Researcher: We have a nanobody designed against a FeoA-like domain-containing ferrous iron transporter protein from Planctomycetales.

Target: MVTQSRHFADLPPANPVLLTDVSAGVMARVTEIAGHCEDALRLKALGVCSGRTVQVAAAGDPLIVRVAGARVGVSARLAQQVSVVPQLAPPAAAR

Starting binder: EVQLVESGGGLVQPGGSLRLSCAASGRISKIILAGWYRQAPGKGRELVAGIRYADGSTGYADSVKGRFTISRDNAKNTLYLQMNSLRPEDTAVYYCAFLIRQRIGGRGLISLYWGQGTLVTVSS

Here is the predicted structure of the unmutated complex.
Amino acid sequence: MVTQSRHFADLPPANPVLLTDVSAGVMARVTEIAGHCEDALRLKALGVCSGRTVQVAAAGDPLIVRVAGARVGVSARLAQQVSVVPQLAPPAAAR
Amino acid sequence: EVQLVESGGGLVQPGGSLRLSCAASGRISKIILAGWYRQAPGKGRELVAGIRYADGSTGYADSVKGRFTISRDNAKNTLYLQMNSLRPEDTAVYYCAFLIRQRIGGRGLISLYWGQGTLVTVSS
């Protein structure tokens, strides 16, 4: 079977950083959420969980991120608990 | 401010080679990732090659593996793309991009910088 790939499936990931370290326009994949279980549940309810790709739409407090097709506000306090690996490009199937 | 300038594009016959360069200038604290994208007429921009600066690991799109090689010169903050065995379907505007962690006003923010592009045309 020929799979036409236009994404960088084998591009090595960057080292993890905090979501608050990422400027607007940058894509990143969530690797870890620290802190209280209540904060982790709140982040998960917003769609921010391990393995998810997010894009920072606006830096600040709150951070505005795109995740799963939606723009959501994440307080700077909550965003400091989210570790991400920044990425050069979204997967080829994404718009 | 960081400026990226691509060069090395041009017209080449099928089977030929080109070497693209992307020189980064301005204030550059720490490069995290860099890569080459291309955009053919009427198509979306696709990532074709990338390099992680911490350890030099590279990755390639399937369509270019074995033909293109990404490399860098850390002393000059310059990224290269050696393109061999070129085909008409490689015709595109090629862009470099750098993901850089900068200290601006005391914070370390990670931003993506783009060049303006260099045209590669592969045609008889």

Numbering runs sequentially along each chain, without an antibody scheme. How does the binder sit?

Modeller: Every complex here is a model, so structures and outcomes are predicted rather than measured. In the binder's CDR3, Ile110 pairs its backbone with target Asp21 and Ser23, Ser111 hydrogen-bonds to Ser23, Arg101 forms a salt bridge with Asp21, and Leu99 rests on Val26 and Pro86. Binder Leu33, Tyr37 and Leu47 meet the target's Gln87 to Ala89 stretch, while Arg52 and Ser57 in CDR2 cover target Pro12.

Researcher: The first round changes CDR1 leucine 33 to tryptophan and, in CDR3, leucine 99 to tryptophan and serine 111 to threonine. What happens?

Modeller: Predicted binding is much weaker, with no reliable placement of the binder. The leucines sat against the target's Pro86 to Leu88 stretch, where two bulky rings may not fit, though no replacement is isolated.

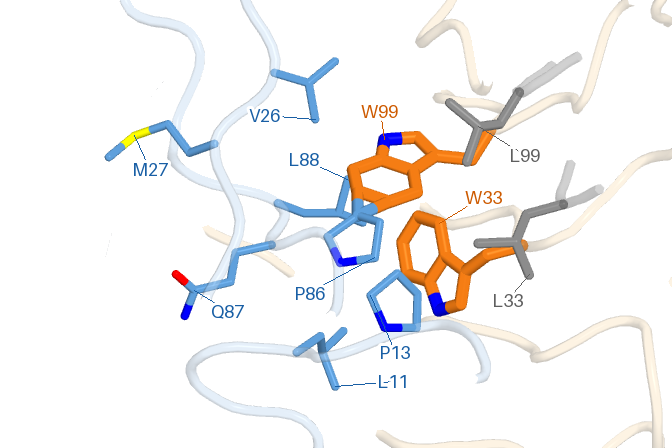
Leucines 33 and 99 to tryptophan near target Pro86 and Leu88, with old side chains gray, new ones orange and target residues blue. Throughout, dashed lines are the polar contacts of just the one model drawn; only those that persist from model to model count as bonds in the text.

Researcher: And arginine 52 to tryptophan, in CDR2?

Modeller: That weakens predicted binding. Arginine lay on target Pro12 and hydrogen-bonded to the Pro13 backbone. Tryptophan bonds to the Pro12 backbone and leans on Ala14 instead, so a flexible donor may suit this loop better.

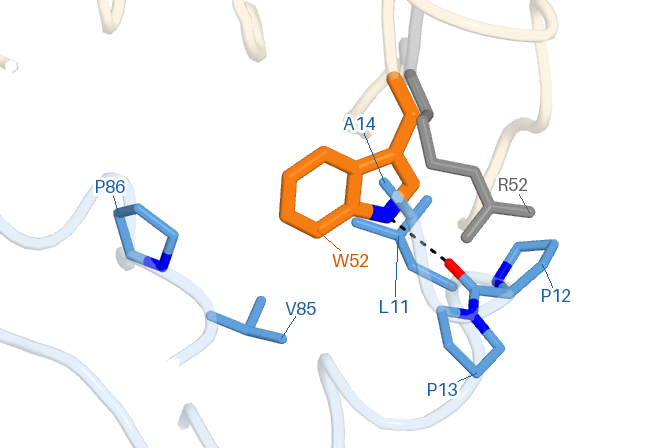
Arginine 52 to tryptophan, beside target Pro12, Pro13 and Ala14.

Researcher: What about arginine 52 to aspartate, serine 57 to phenylalanine and CDR3 leucine 109 to valine?

Modeller: Modelled binding is far weaker, and no dependable pose emerges. Aspartate cannot donate arginine's hydrogen bond, but the other replacements also alter contacts, at target Pro12 and Asp21, so the cause is unresolved.

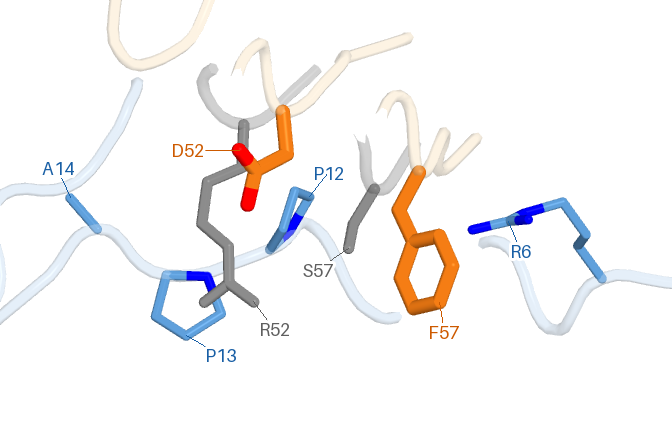
Arginine 52 to aspartate and serine 57 to phenylalanine, near target Pro12 and Pro13.

Researcher: Isoleucine 110 to leucine, in CDR3?

Modeller: Binding is predicted to be weaker. Leucine keeps the backbone bonds and the packing on target Val17 and Pro86, but binder Arg101 loses its salt bridge to Asp21. The different branching may disturb that neighbour.

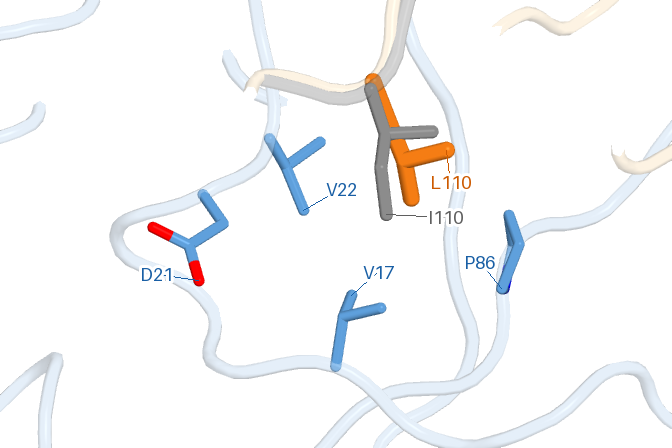
Isoleucine 110 to leucine, among target Val17, Asp21 and Pro86.

Researcher: How does leucine 112 to valine fare, also in CDR3?

Modeller: Predicted binding is stronger, making this the current lead. Leucine only grazed target Val26 and Leu88, whereas valine settles on Val26. The binder shifts: framework Leu47 trades target Leu88 for Leu11, Trp114 reaches Pro90, and Leu33 leaves Gln87. The shorter side chain probably allows better seating.

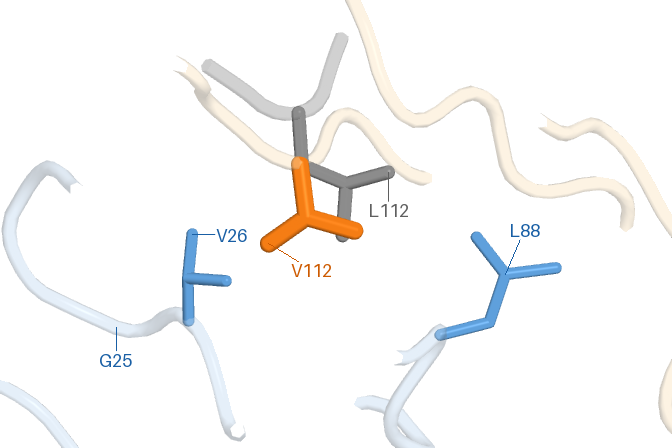
Leucine 112 to valine, facing target Gly25, Val26 and Leu88.

Researcher: On that lead, isoleucine 110 to tyrosine?

Modeller: Expected binding is essentially unchanged, so the lead stays. Tyrosine retains the backbone bonds and contacts with target Val17 and Pro86, and also lies against Asp21. There seems to be room for a ring, but no reward.

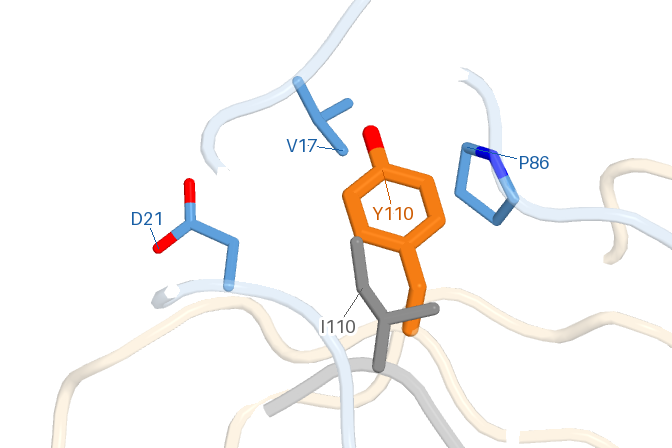
Isoleucine 110 to tyrosine, with target Val17, Asp21 and Pro86.

Researcher: Serine 111 to threonine, alone this time?

Modeller: Predicted binding stays level, and valine 112 remains the only replacement kept. Either hydroxyl bonds to target Ser23, while packing elsewhere is reshuffled. That points toward the tryptophans as the trouble in the first round, albeit on a different lead.

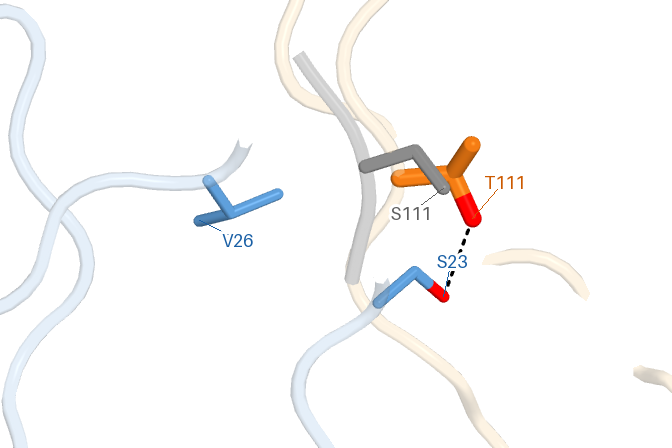
Serine 111 to threonine, next to target Ser23 and Val26.

Researcher: Now CDR1 glycine 35 to valine, with phenylalanine 98 to tyrosine and glycine 108 to lysine in CDR3?

Modeller: The prediction is much weaker binding. Val35 now presses on target Leu88, while positions 98 and 108 still only brush Leu88 and Asp21. Leu88 gains other contacts too, and binder Leu33 leaves Ala14. These changes don't explain so large a drop.

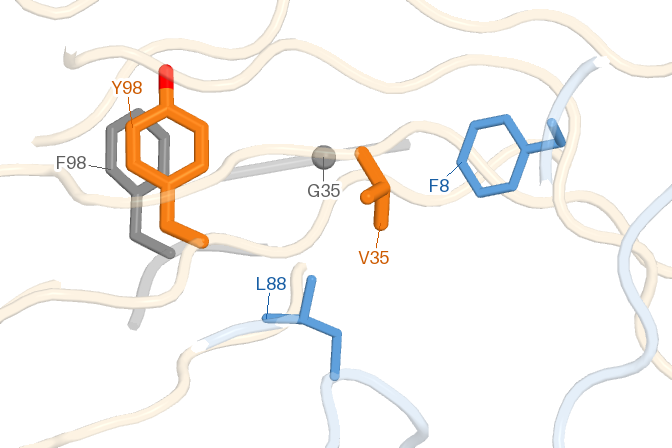
Glycine 35 to valine and phenylalanine 98 to tyrosine, near target Phe8 and Leu88.

Researcher: Leucine 33 to isoleucine, plus glycine 50 to methionine and serine 57 to phenylalanine in CDR2?

Modeller: Together they give weaker predicted binding. Met50 and Phe57 turn glancing contacts into packing on target Leu11, but the pose moves. Ile33 lacks the Ala14 contact, binder Leu47 loses Leu11, and Arg52 switches its bond from Pro13 to Pro12. The added bulk may displace useful contacts.

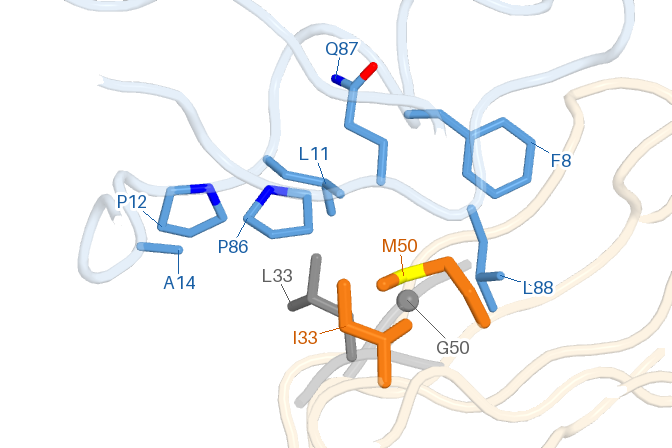
Leucine 33 to isoleucine and glycine 50 to methionine, around target Phe8, Leu11, Ala14 and Leu88.

Researcher: What does leucine 99 to valine do?

Modeller: It makes little difference to predicted binding and isn't kept. Valine largely withdraws from target Pro86 and Leu88, but the binder shifts and its Leu33 picks up Pro86 and Gln87, perhaps compensating.

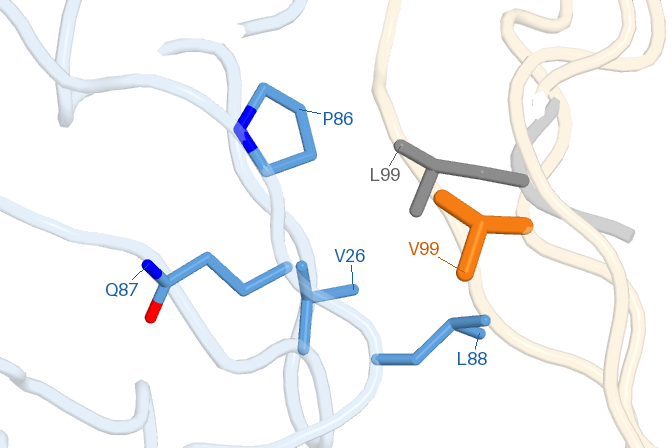
Leucine 99 to valine, by target Pro86, Gln87 and Leu88.

Researcher: And arginine 101 to glycine, in CDR3?

Modeller: Computed binding weakens. The salt bridge with target Asp21 disappears, and glycine makes no lasting contact. Binder Asp62 gains target His7, apparently without making up for the lost charge pair or a looser loop.

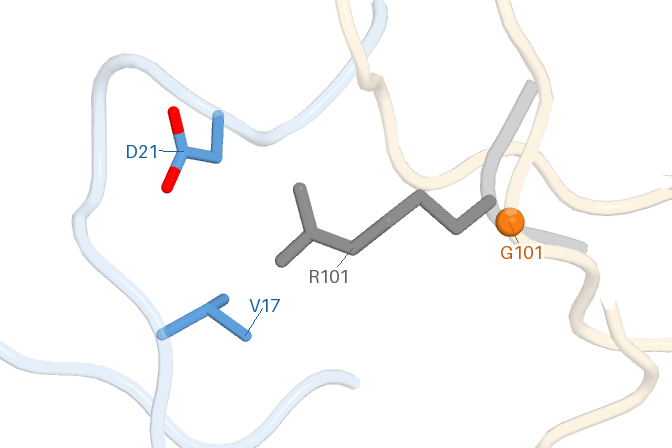
Arginine 101 to glycine, opposite target Val17 and Asp21.

Researcher: Leucine 33 to phenylalanine, serine 57 to asparagine and leucine 109 to aspartate?

Modeller: Far weaker binding is predicted. Phe33 exchanges target Ala14 for Pro13, Asn57 has no stable contact, and binder Leu47 leaves Leu11. Asp109 gives up leucine's packing on target Asp21 and puts like charges close together, a plausible but unisolated cause.

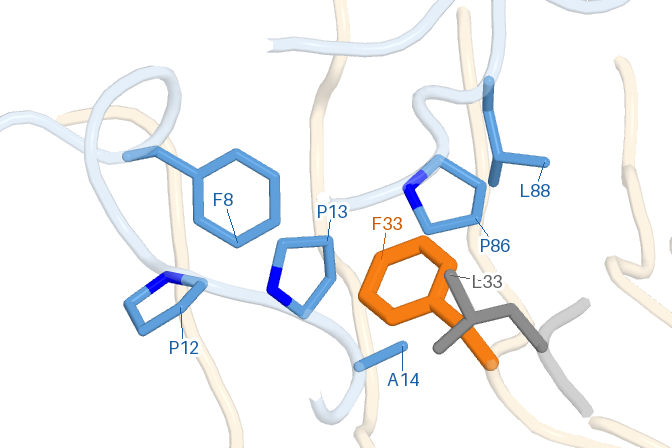
Leucine 33 to phenylalanine, near target Pro13, Ala14 and Leu88.

Researcher: Glycine 59 to aspartate, in CDR2?

Modeller: This one is weaker in predicted binding. Glycine skimmed target Asp10 and Pro12. Aspartate sets a charge against nonpolar Leu11, while binder Leu47 loses Leu11, Leu33 loses Ala14, and Arg52's bond slips from Pro13 to Pro12. Crowding or repulsion from Asp10 could be responsible.

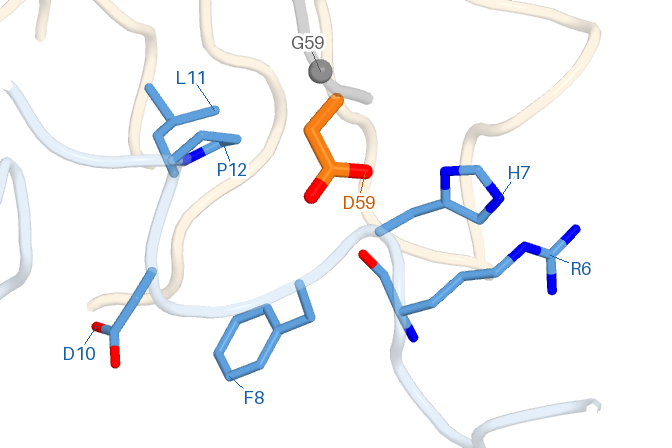
Glycine 59 to aspartate, alongside target Asp10, Leu11 and Pro12.

Researcher: Glycine 35 to asparagine, leucine 99 to histidine and leucine 109 to phenylalanine?

Modeller: Predicted binding becomes much weaker, and the binder finds no convincing position. Two polar side chains arrive where glycine and leucine faced the target's hydrophobic Leu88, which may be costly. The ring at 109 could contribute too.

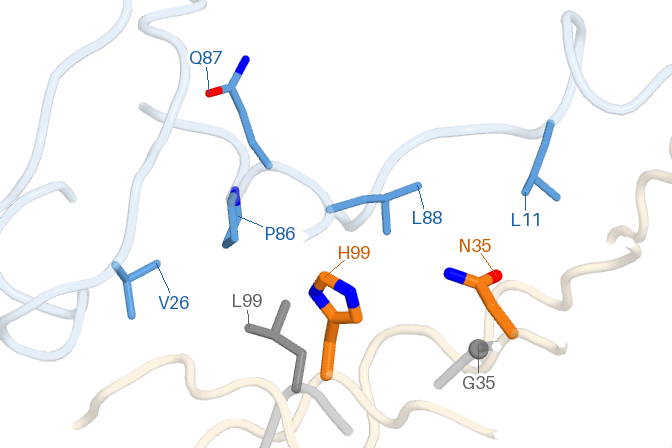
Glycine 35 to asparagine and leucine 99 to histidine, near target Pro86 and Leu88.

Researcher: Serine 57 to arginine, leucine 109 to lysine and isoleucine 110 to valine?

Modeller: Modelled binding is about the same, so the lead holds. Arg57 adds packing on target Leu11 and Pro12 and a bond to the Asp10 backbone. Lys109 stays on Asp21 and bonds to the Thr20 backbone, while Val110 preserves isoleucine's contacts. The new bonds may merely repay the cost of shedding water.

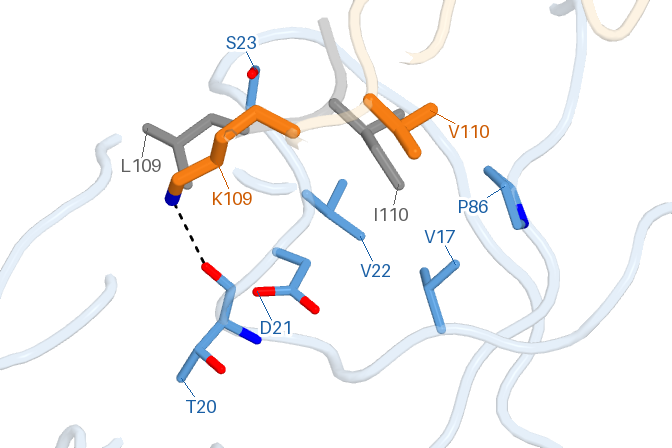
Leucine 109 to lysine and isoleucine 110 to valine, with target Val17, Thr20, Asp21 and Pro86.

Researcher: Serine 57 to isoleucine, arginine 101 to glutamate and isoleucine 110 to valine?

Modeller: That combination weakens predicted binding. Val110 again keeps its contacts, but neither Ile57 nor Glu101 holds on to the target. Trading the salt bridge for a negative charge near target Asp21 is the likeliest explanation.

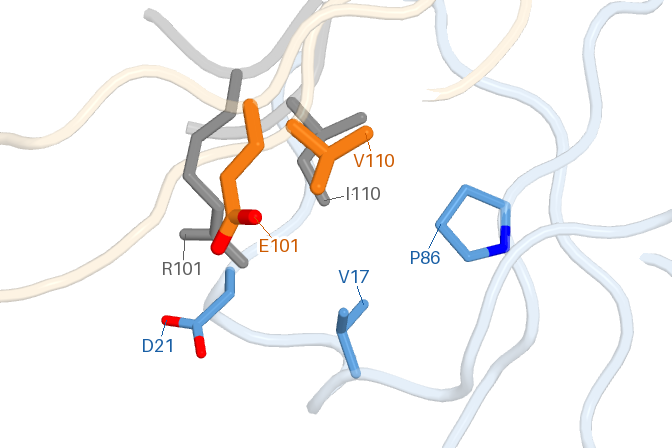
Arginine 101 to glutamate and isoleucine 110 to valine, near target Val17, Asp21 and Pro86.

Researcher: Serine 57 to alanine, glycine 108 to asparagine and leucine 109 to methionine?

Modeller: Binding is predicted to be stronger, and all three join the current lead. Ala57 nestles against target Pro12, which serine only brushed. Met109 extends from Asp21 to Val22, and binder Ala97 gains Leu88. Asn108, like glycine, scarcely meets Asp21. Better nonpolar packing probably helps, though the credit can't be divided.

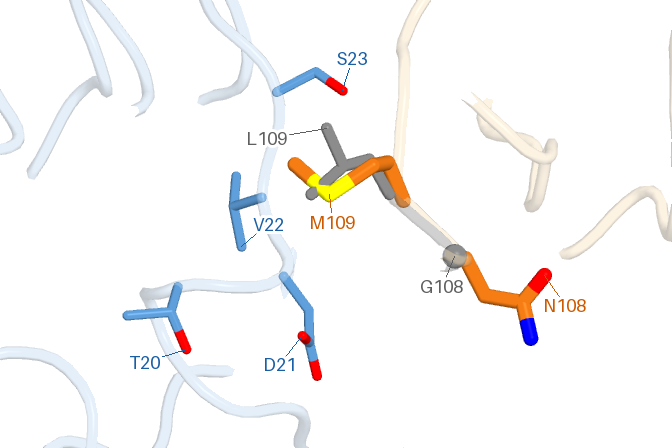
Glycine 108 to asparagine and leucine 109 to methionine, along target Thr20 to Ser23.

Researcher: From there, CDR2 alanine 54 to glutamate, arginine 101 to threonine and isoleucine 110 to valine?

Modeller: Stronger predicted binding results, and these are carried forward. Glu54 comes just within reach of target Asn15, and Val110 keeps the same contacts. Thr101 makes no steady contact, but in this lead Arg101 had already lost its salt bridge and only grazed Val17, so it was probably dispensable. Binder Ile32 gains Ala14 and Leu99 gains Gln87, which may explain the improvement.

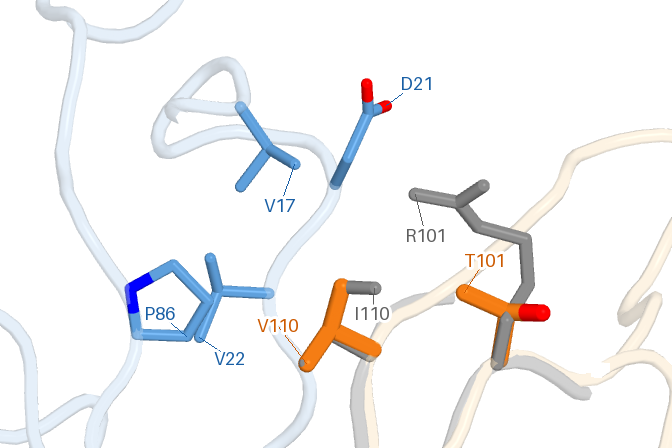
Arginine 101 to threonine and isoleucine 110 to valine, beside target Val17, Asp21 and Pro86.

Researcher: Which design is best overall?

Modeller: That one, with much stronger predicted binding than the start and a confidently modelled interface. It carries Glu54, Ala57, Thr101, Asn108, Met109, Val110 and Val112.

Final binder: EVQLVESGGGLVQPGGSLRLSCAASGRISKIILAGWYRQAPGKGRELVAGIRYEDGATGYADSVKGRFTISRDNAKNTLYLQMNSLRPEDTAVYYCAFLITQRIGGRNMVSVYWGQGTLVTVSS

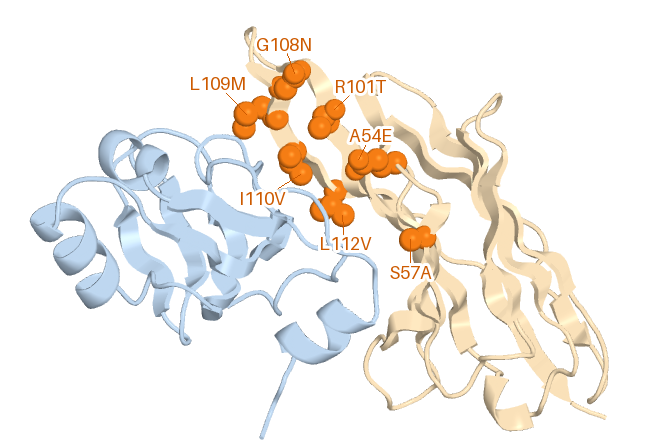
The final complex, with the target pale blue, the binder pale orange and side chains differing from the start as orange spheres.

Researcher: So what does this target want from a binder?

Modeller: The predictions favor a CDR3 backbone paired with target Asp21 and Ser23 through position 110, where valine, isoleucine or tyrosine serves but leucine does less well. Beside it they favor a hydroxyl at 111 for Ser23, compact valine at 112 for Val26, and a long side chain such as methionine at 109. They also favor an arginine for Asp21, supplied initially by 101 and finally by 107.

Around target Pro86 to Pro91, the preferred surface is largely nonpolar: binder Leu33, Tyr37, Ala97, Leu99 and Trp114. Along target Leu11 to Ala14, it is binder Leu47, Ile32, a small Ala57, and Arg52 bonding to the Pro13 backbone.

The predictions argue against aspartate at 59 and tryptophan at 52. Less certainly, since these came in groups, they disfavor acids at 101 or 109, large rings at 33 or 99, and filling the space at glycines 35 and 50.